Client: The target is a CGNR zinc finger domain-containing protein from Candidatus Dormibacteraeota bacterium.

Target sequence: MADDKAAPGRLALVQDFVNTAEWDEDRDDLATPEGLAAWLAGQGLPGERPDEDDVRRAVRLREAIRMLCVANNGGVLRDGDLDELNRAAESARLRPRFRSGGASELEPEAGGLEGALGRVVAAIHEAMAQGTWSRLKGCRNEACQYAFYDHTRNHAGAWCSMQSCGNREKARRFRSSRRDATPPET

Starting antibody Fv: VH: QVQLQQWGAGLLKPSETLSLTCAVYGGKAIHNYNSWIRQPPGKGLEWIGEILLEDLPTYNPSLKSRVTISVDTSKNQFSLKLSSVTAADTAVYYCARQAGFNRGGAFINWGQGTLVTVSS VL: DVVMTQSPLSLPVTPGEPASISCRSSQSLLNSNGDQLLDWYLQKPGQSPQLLIYLASKRDSGVPDRFSGSGSGTDFTLKISRVEAEDVGVYYCMQSLHSPYTFGQGTKVEIK

Backbone model:
Amino acid sequence: MADDKAAPGRLALVQDFVNTAEWDEDRDDLATPEGLAAWLAGQGLPGERPDEDDVRRAVRLREAIRMLCVANNGGVLRDGDLDELNRAAESARLRPRFRSGGASELEPEAGGLEGALGRVVAAIHEAMAQGTWSRLKGCRNEACQYAFYDHTRNHAGAWCSMQSCGNREKARRFRSSRRDATPPET
Amino acid sequence: QVQLQQWGAGLLKPSETLSLTCAVYGGKAIHNYNSWIRQPPGKGLEWIGEILLEDLPTYNPSLKSRVTISVDTSKNQFSLKLSSVTAADTAVYYCARQAGFNRGGAFINWGQGTLVTVSS
Amino acid sequence: DVVMTQSPLSLPVTPGEPASISCRSSQSLLNSNGDQLLDWYLQKPGQSPQLLIYLASKRDSGVPDRFSGSGSGTDFTLKISRVEAEDVGVYYCMQSLHSPYTFGQGTKVEIK
Repeated sequence: MADDKAAPGRLALVQDFVNTAEWDEDRDDLATPEGLAAWLAGQGLPGERPDEDDVRRAVRLREAIRMLCVANNGGVLRDGDLDELNRAAESARLRPRFRSGGASELEPEAGGLEGALGRVVAAIHEAMAQGTWSRLKGCRNEACQYAFYDHTRNHAGAWCSMQSCGNREKARRFRSSRRDATPPET
Repeated sequence: QVQLQQWGAGLLKPSETLSLTCAVYGGKAIHNYNSWIRQPPGKGLEWIGEILLEDLPTYNPSLKSRVTISVDTSKNQFSLKLSSVTAADTAVYYCARQAGFNRGGAFINWGQGTLVTVSS
Repeated sequence: DVVMTQSPLSLPVTPGEPASISCRSSQSLLNSNGDQLLDWYLQKPGQSPQLLIYLASKRDSGVPDRFSGSGSGTDFTLKISRVEAEDVGVYYCMQSLHSPYTFGQGTKVEIK
């Protein structure tokens, strides 16, 4: 399931970051400083020995990004919904780095957690430039919101898994429409 | 289906702190922005503020200096505190839940309302 | 703050006839994706508000099809094709694009 919905290139880092929490399974890999440290190490990112404030900062950005992924799936953005992304970019001090062969990318000047989160934000910026960002979606099931990459030809993928979330949502709507057929009384 | 149930003290003296709680049933408070909205008697609706996570409140600037909204994820509740109340704070107070961005900022669920009266 | 202006503020109606309520905003409610963040609520006597229309034109689940919303930018309309006795109450438009979120003054719909 996750592999056939995996994002390409560096956008996979963003997908993995969002998916450190799985709400319908009550899992959050970043819930503790040790969990955050393990995730950072597994991604080759800086940020040794995070504390509880570091956990709060990482989770804050993660959930802001999840909100943007949900917006890629027919959601609607309000003013200010990009503020956490821009704040993280500013804290990381993202700078263009030019390399031979006509290559360039954004790199953080900051070290530690700010630099690590900056690399996540830089991956989003790269995906926007490459046209791949809009395909990283949050699952349309409101209790799930797991990040998946929409590989579909028509850009219409809505569910992280049709077998579980798509069918579960259709079953929920059927039960709800049956209950809603009883008229409300004032 | 998500339902909101609210409670708190309805009669206050000037300078006291208004305190209301809203419980979320059939959903999780952290999945959606949750708001407080008030309606003075015979008047329209005023948005007080919203919260998503413990660290992500946004307040109406007209009330920002006096308002605190918080969430208790373990109890699946969110709350409103409004300090230094006056008679102008007399209103019915509602908790309300947004539709997780699929419907923009629309409030899909509302609590039953709590009349808070501040004596003169 | 975005000012939301409703017209009329009082609307006596005869059951079975159409009704129309206007809402104007002091700023555009169009986001960068072309969505109109304008909602309509009905507050029936003694009740909490309830959502009718979101994103200017979309009916919430369970809302009868006699309710319709239209408009764009700054100028929005709620229509009731055939008013029923249960439709009495105060109708509010609300914008949720620009913080602080703001409501119109309300339109009281009542049976003549």

Consultant: Every structure and verdict here comes from computed predictions of the interface, not from measurement.

Client: Numbering each chain sequentially, what does VH L56E do?

Consultant: Predicted affinity falls sharply. VH Leu56, in CDR-H2, rests against target Arg60. Glutamate could in principle pair with that arginine, but the variant has no reliable binding pose. The site probably needs leucine's nonpolar surface more than an opposite charge.

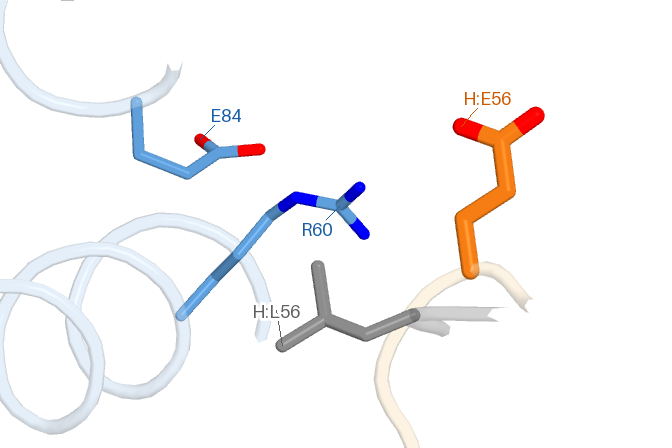
VH L56E near target Arg60 and Glu84, with the old side chain in gray, the new one in orange and target residues in blue. The close-ups each come from a single predicted structure, whose polar contacts are dashed; the description keeps to bonds found in a majority of the models.

Client: What about VH F101W/VL D35M?

Consultant: The pair is predicted to be strongly deleterious. VH Phe101, in CDR-H3, contacts target Met67 and shares a backbone hydrogen bond with target Val76, which VL Asp35 in CDR-L1 also touches. No convincing complex emerges afterward. Tryptophan may be too bulky, but either mutation could be responsible.

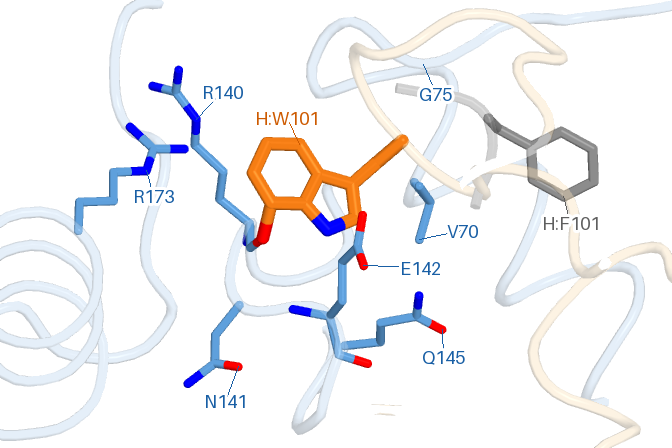
VH F101W among target Val70, Gly75, Arg140 and Glu142.

Client: And VH E50S?

Consultant: Predicted affinity is far lower. VH Glu50, in CDR-H2, forms a salt bridge with target Arg78. Serine is short and uncharged, and the variant cannot be placed reliably, which suggests that this charge pair is an anchor.

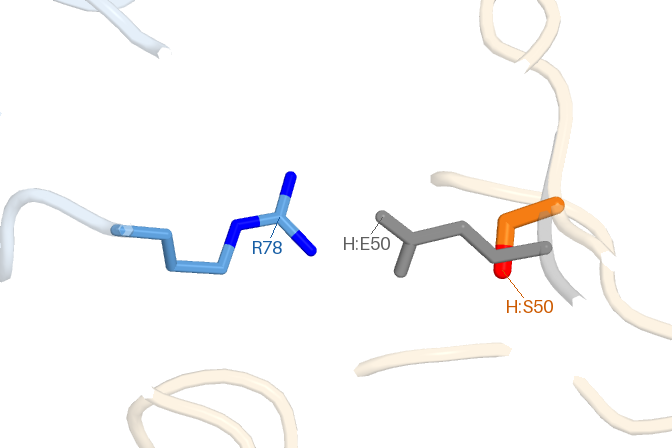
VH E50S beside target Arg78.

Client: How does VH Y33Q/VL S96R fare?

Consultant: Predicted affinity falls steeply. VH Tyr33, in CDR-H1, lies against target Arg78, while VL Ser96, in CDR-L3, grazes it. The variant's pose is uncertain. Removing an aromatic ring and bringing in a like charge could each make that arginine less welcome, but their effects are not separated.

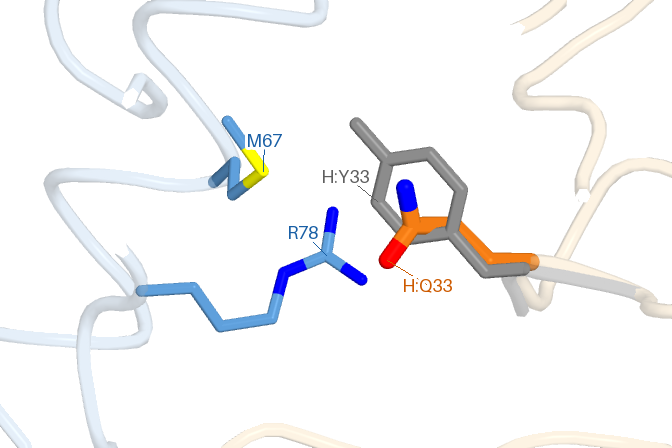
VH Y33Q with target Met67 and Arg78.

Client: What happens with VL S61N?

Consultant: It is predicted to be neutral, so the starting design remains the incumbent. VL Ser61, in CDR-L2, only brushes target Asp180, and asparagine makes no lasting contact. The position appears peripheral.

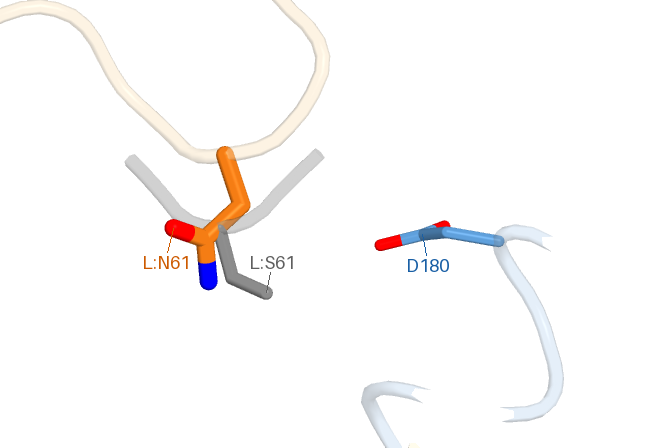
VL S61N near target Asp180.

Client: What about VH D55N?

Consultant: Predicted affinity rises, and this variant becomes the incumbent. VH Asp55, in CDR-H2, has a salt bridge to target Arg56 and a hydrogen bond from its backbone to target Arg60. Asparagine merely skims target Val55, Arg56 and Val59. Meanwhile VH Leu56 gains contact with target Val59, and VH His31 loses target Ala143. Giving up the salt bridge may let the neighboring leucine settle more favorably, so a charge pair is not always worth keeping.

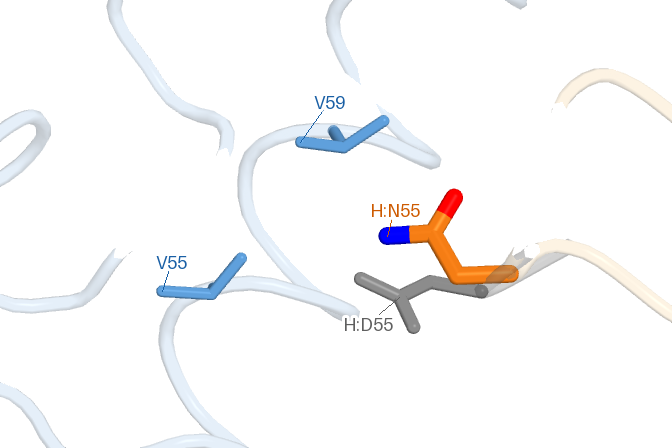
VH D55N with target Val55 and Val59.

Client: On that background, what does VL N31W do?

Consultant: It is predicted to be highly deleterious. VL Asn31, in CDR-L1, hydrogen-bonds to the backbone of target Leu77. With tryptophan there is no dependable pose, plausibly because the large ring cannot fit where a small amide approaches the target's main chain.

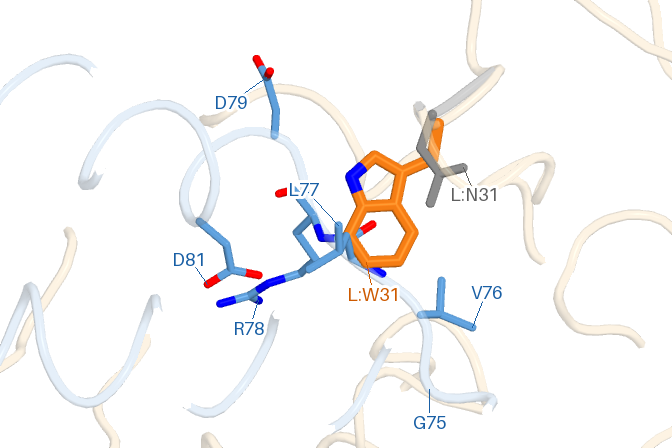
VL N31W alongside target Val76, Leu77, Arg78 and Asp79.

Client: And VH L56G?

Consultant: Predicted affinity is lower. In the incumbent, VH Leu56 spans Val59, Arg60 and Glu63 on a target helix, whereas glycine hardly reaches Arg60. VH His31 regains target Ala143 and the VH Asn55 backbone bonds to target Arg60, but these apparently cannot replace the lost packing.

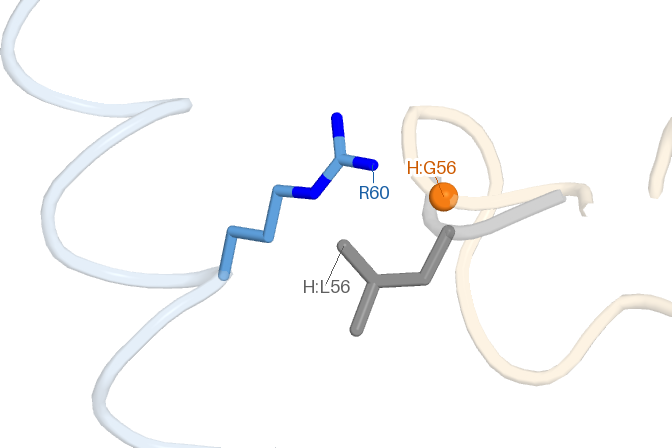
VH L56G beside target Arg60.

Client: How does VH N55Q/F101P compare?

Consultant: The pair is predicted to be beneficial, and both mutations carry forward. VH Gln55 still touches lightly, now also reaching target Ala31 and Arg60. In the previous incumbent, VH Phe101 meets target Val70, Asn73, Gly75, Arg140 and Glu142; proline instead meets Met67, Val70, Glu142 and Gln145, keeping the backbone hydrogen bond with Val76. Next door, VH Asn102 gains backbone and side-chain hydrogen bonds to target Glu142. Proline may stiffen CDR-H3 in a useful shape, although neither mutation can be credited alone.

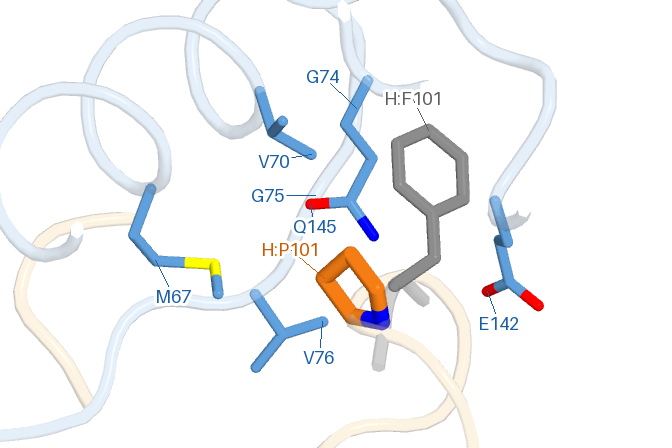
VH F101P among target Met67, Val70, Val76, Glu142 and Gln145.

Client: What does VH G105F do?

Consultant: Predicted affinity is higher, making this the new incumbent. VH Gly105, in CDR-H3, has no persistent target contact, while phenylalanine lies against target Met67 and Arg78. VH Pro101 also picks up target Gly75. The ring probably fills unused space, and aromatic faces suit both methionine's sulfur and arginine's flat, charged end.

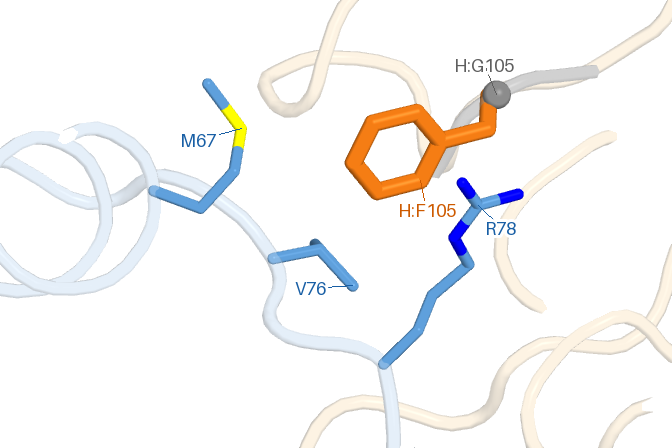
VH G105F with target Met67, Val76 and Arg78.

Client: What about VL N31D?

Consultant: Predicted affinity falls. Aspartate keeps the hydrogen bond to the target Leu77 backbone and adds contact with target Val76. VH Phe105 also reaches that valine, and VL Asn33 bonds to the target Gly75 backbone, but VL Leu97 loses its packing against target Asp79. A negative charge near that aspartate, or the cost of partly burying one, may outweigh the gains.

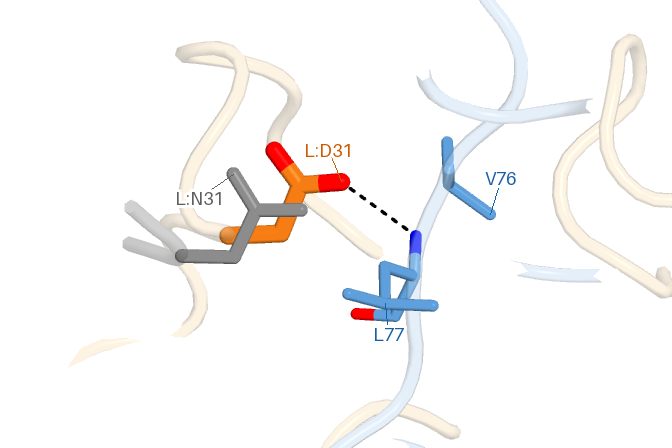
VL N31D beside target Val76 and Leu77.

Client: And VH L56Y/F105I?

Consultant: Predicted affinity is much lower. The mutations replace VH Leu56 on the target helix and VH Phe105 against target Met67 and Arg78, and no trustworthy pose remains. Tyrosine may crowd the helix, or isoleucine may be a poor substitute for a flat ring; this variant cannot tell us which.

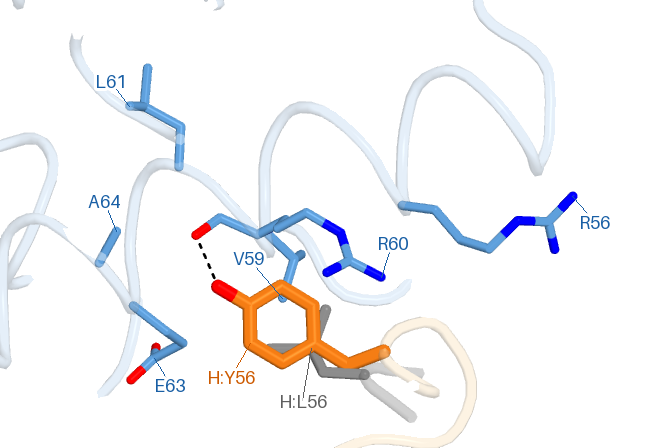
VH L56Y with target Arg56, Val59, Arg60 and Glu63.

Client: How does VH L56V fare?

Consultant: It is predicted to be deleterious. Valine holds target Arg60 but lets go of Val59 and Glu63. VH Leu52 also loses target Glu63, and the backbones of VH Pro57 and Asn102 lose their bonds to target Arg60 and Glu142, respectively. New packing by VH Tyr33, Pro101 and Phe105 does not compensate. Being nonpolar seems insufficient without leucine's reach.

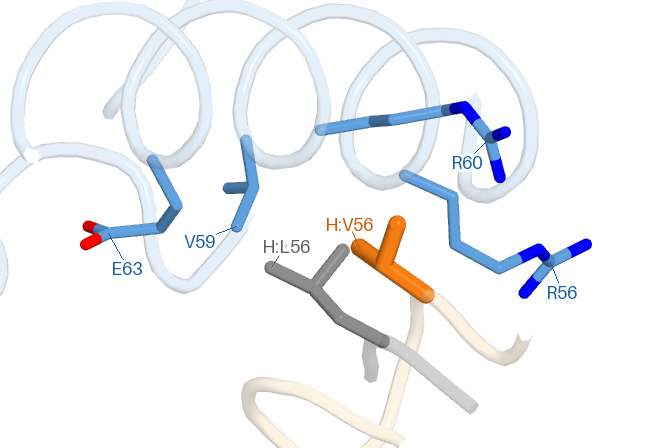
VH L56V near target Val59, Arg60 and Glu63.

Client: What about VH L56V/VL S99F?

Consultant: Predicted affinity falls far below the incumbent's. VH Val56 again holds only target Arg60, and VL position 99, in CDR-L3, makes no stable contact as serine or phenylalanine. VH Tyr33 and Phe105 gain packing, but VH Asn102 loses its hydrogen bonds and packing with target Glu142. Since the drop exceeds that for valine alone, VL S99F seems to add an indirect cost in this combination.

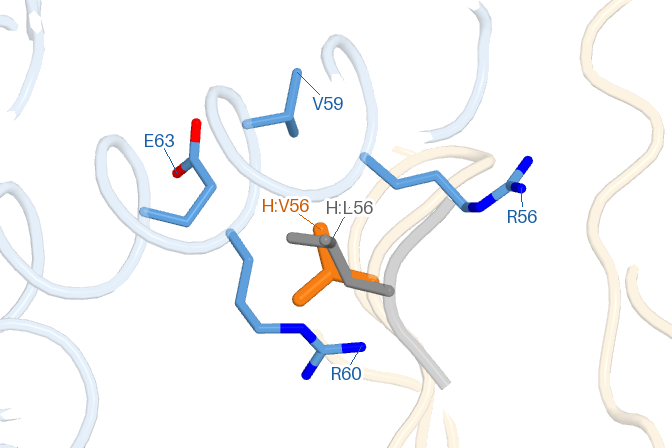
VH L56V with target Arg56, Val59, Arg60 and Glu63.

Client: And VL D35F/S99F?

Consultant: Predicted affinity is essentially unchanged, and the incumbent stays. VL Phe35 keeps aspartate's contact with target Val76 and adds Gly75, while VL Phe99 grazes target Arg78. VH Tyr33 gains packing and a hydrogen bond with that arginine, but VL Leu37 and Leu97 lose contact with it, and VH Pro57 loses its bond to target Arg60. The gains and losses appear to cancel.

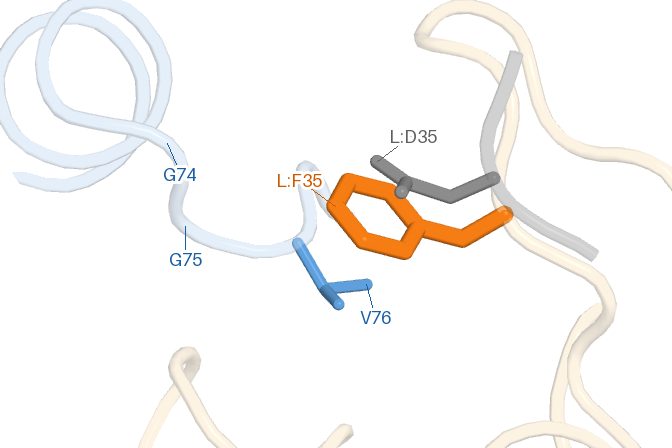
VL D35F beside target Gly74, Gly75 and Val76.

Client: Which design comes out best overall?

Consultant: The one carrying VH D55Q/F101P/G105F, with VL unchanged. Its predicted affinity is far higher than the starting design's, and its interface is modelled with confidence.

Final sequence: VH: QVQLQQWGAGLLKPSETLSLTCAVYGGKAIHNYNSWIRQPPGKGLEWIGEILLEQLPTYNPSLKSRVTISVDTSKNQFSLKLSSVTAADTAVYYCARQAGPNRGFAFINWGQGTLVTVSS VL: DVVMTQSPLSLPVTPGEPASISCRSSQSLLNSNGDQLLDWYLQKPGQSPQLLIYLASKRDSGVPDRFSGSGSGTDFTLKISRVEAEDVGVYYCMQSLHSPYTFGQGTKVEIK

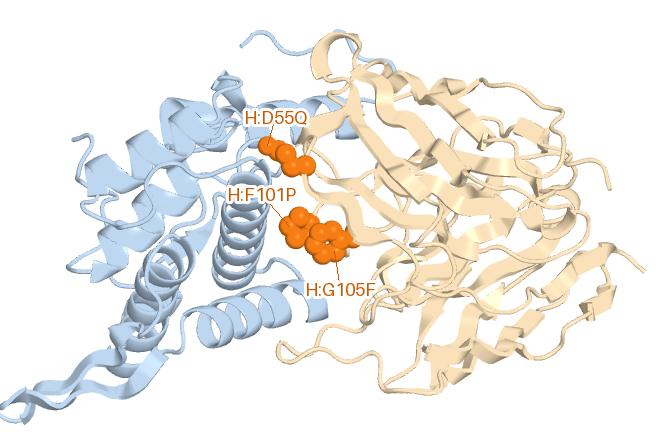
The whole complex, with the target in pale blue, the binder in pale orange and the VH D55Q/F101P/G105F side chains as orange spheres.

Client: What does this target want from a binder?

Consultant: The predictions favor surrounding target Arg78 with an acid at VH Glu50, aromatic rings at VH Phe105 and VL Tyr101, and nonpolar VL Leu37 and Leu97. On either side, the target backbone takes hydrogen bonds: Val76 with VH Pro101, Leu77 with a small, neutral VL Asn31, and Asp79 with VL Leu97.

Against target Val59, Arg60 and Glu63, they favor leucine at VH 56, with a neutral amide rather than an acid at VH 55. In CDR-H3, the preferred design combines VH Pro101 with a polar VH Asn102 that engages target Arg140 and Glu142.

They disfavor shrinking VH Leu56 or making it acidic, replacing VH Glu50 with a small neutral residue, and putting bulk or negative charge at VL 31. Added size is predicted to help where it seems to fill a vacancy, as at VH 105, but extra contacts alone do not guarantee a better design.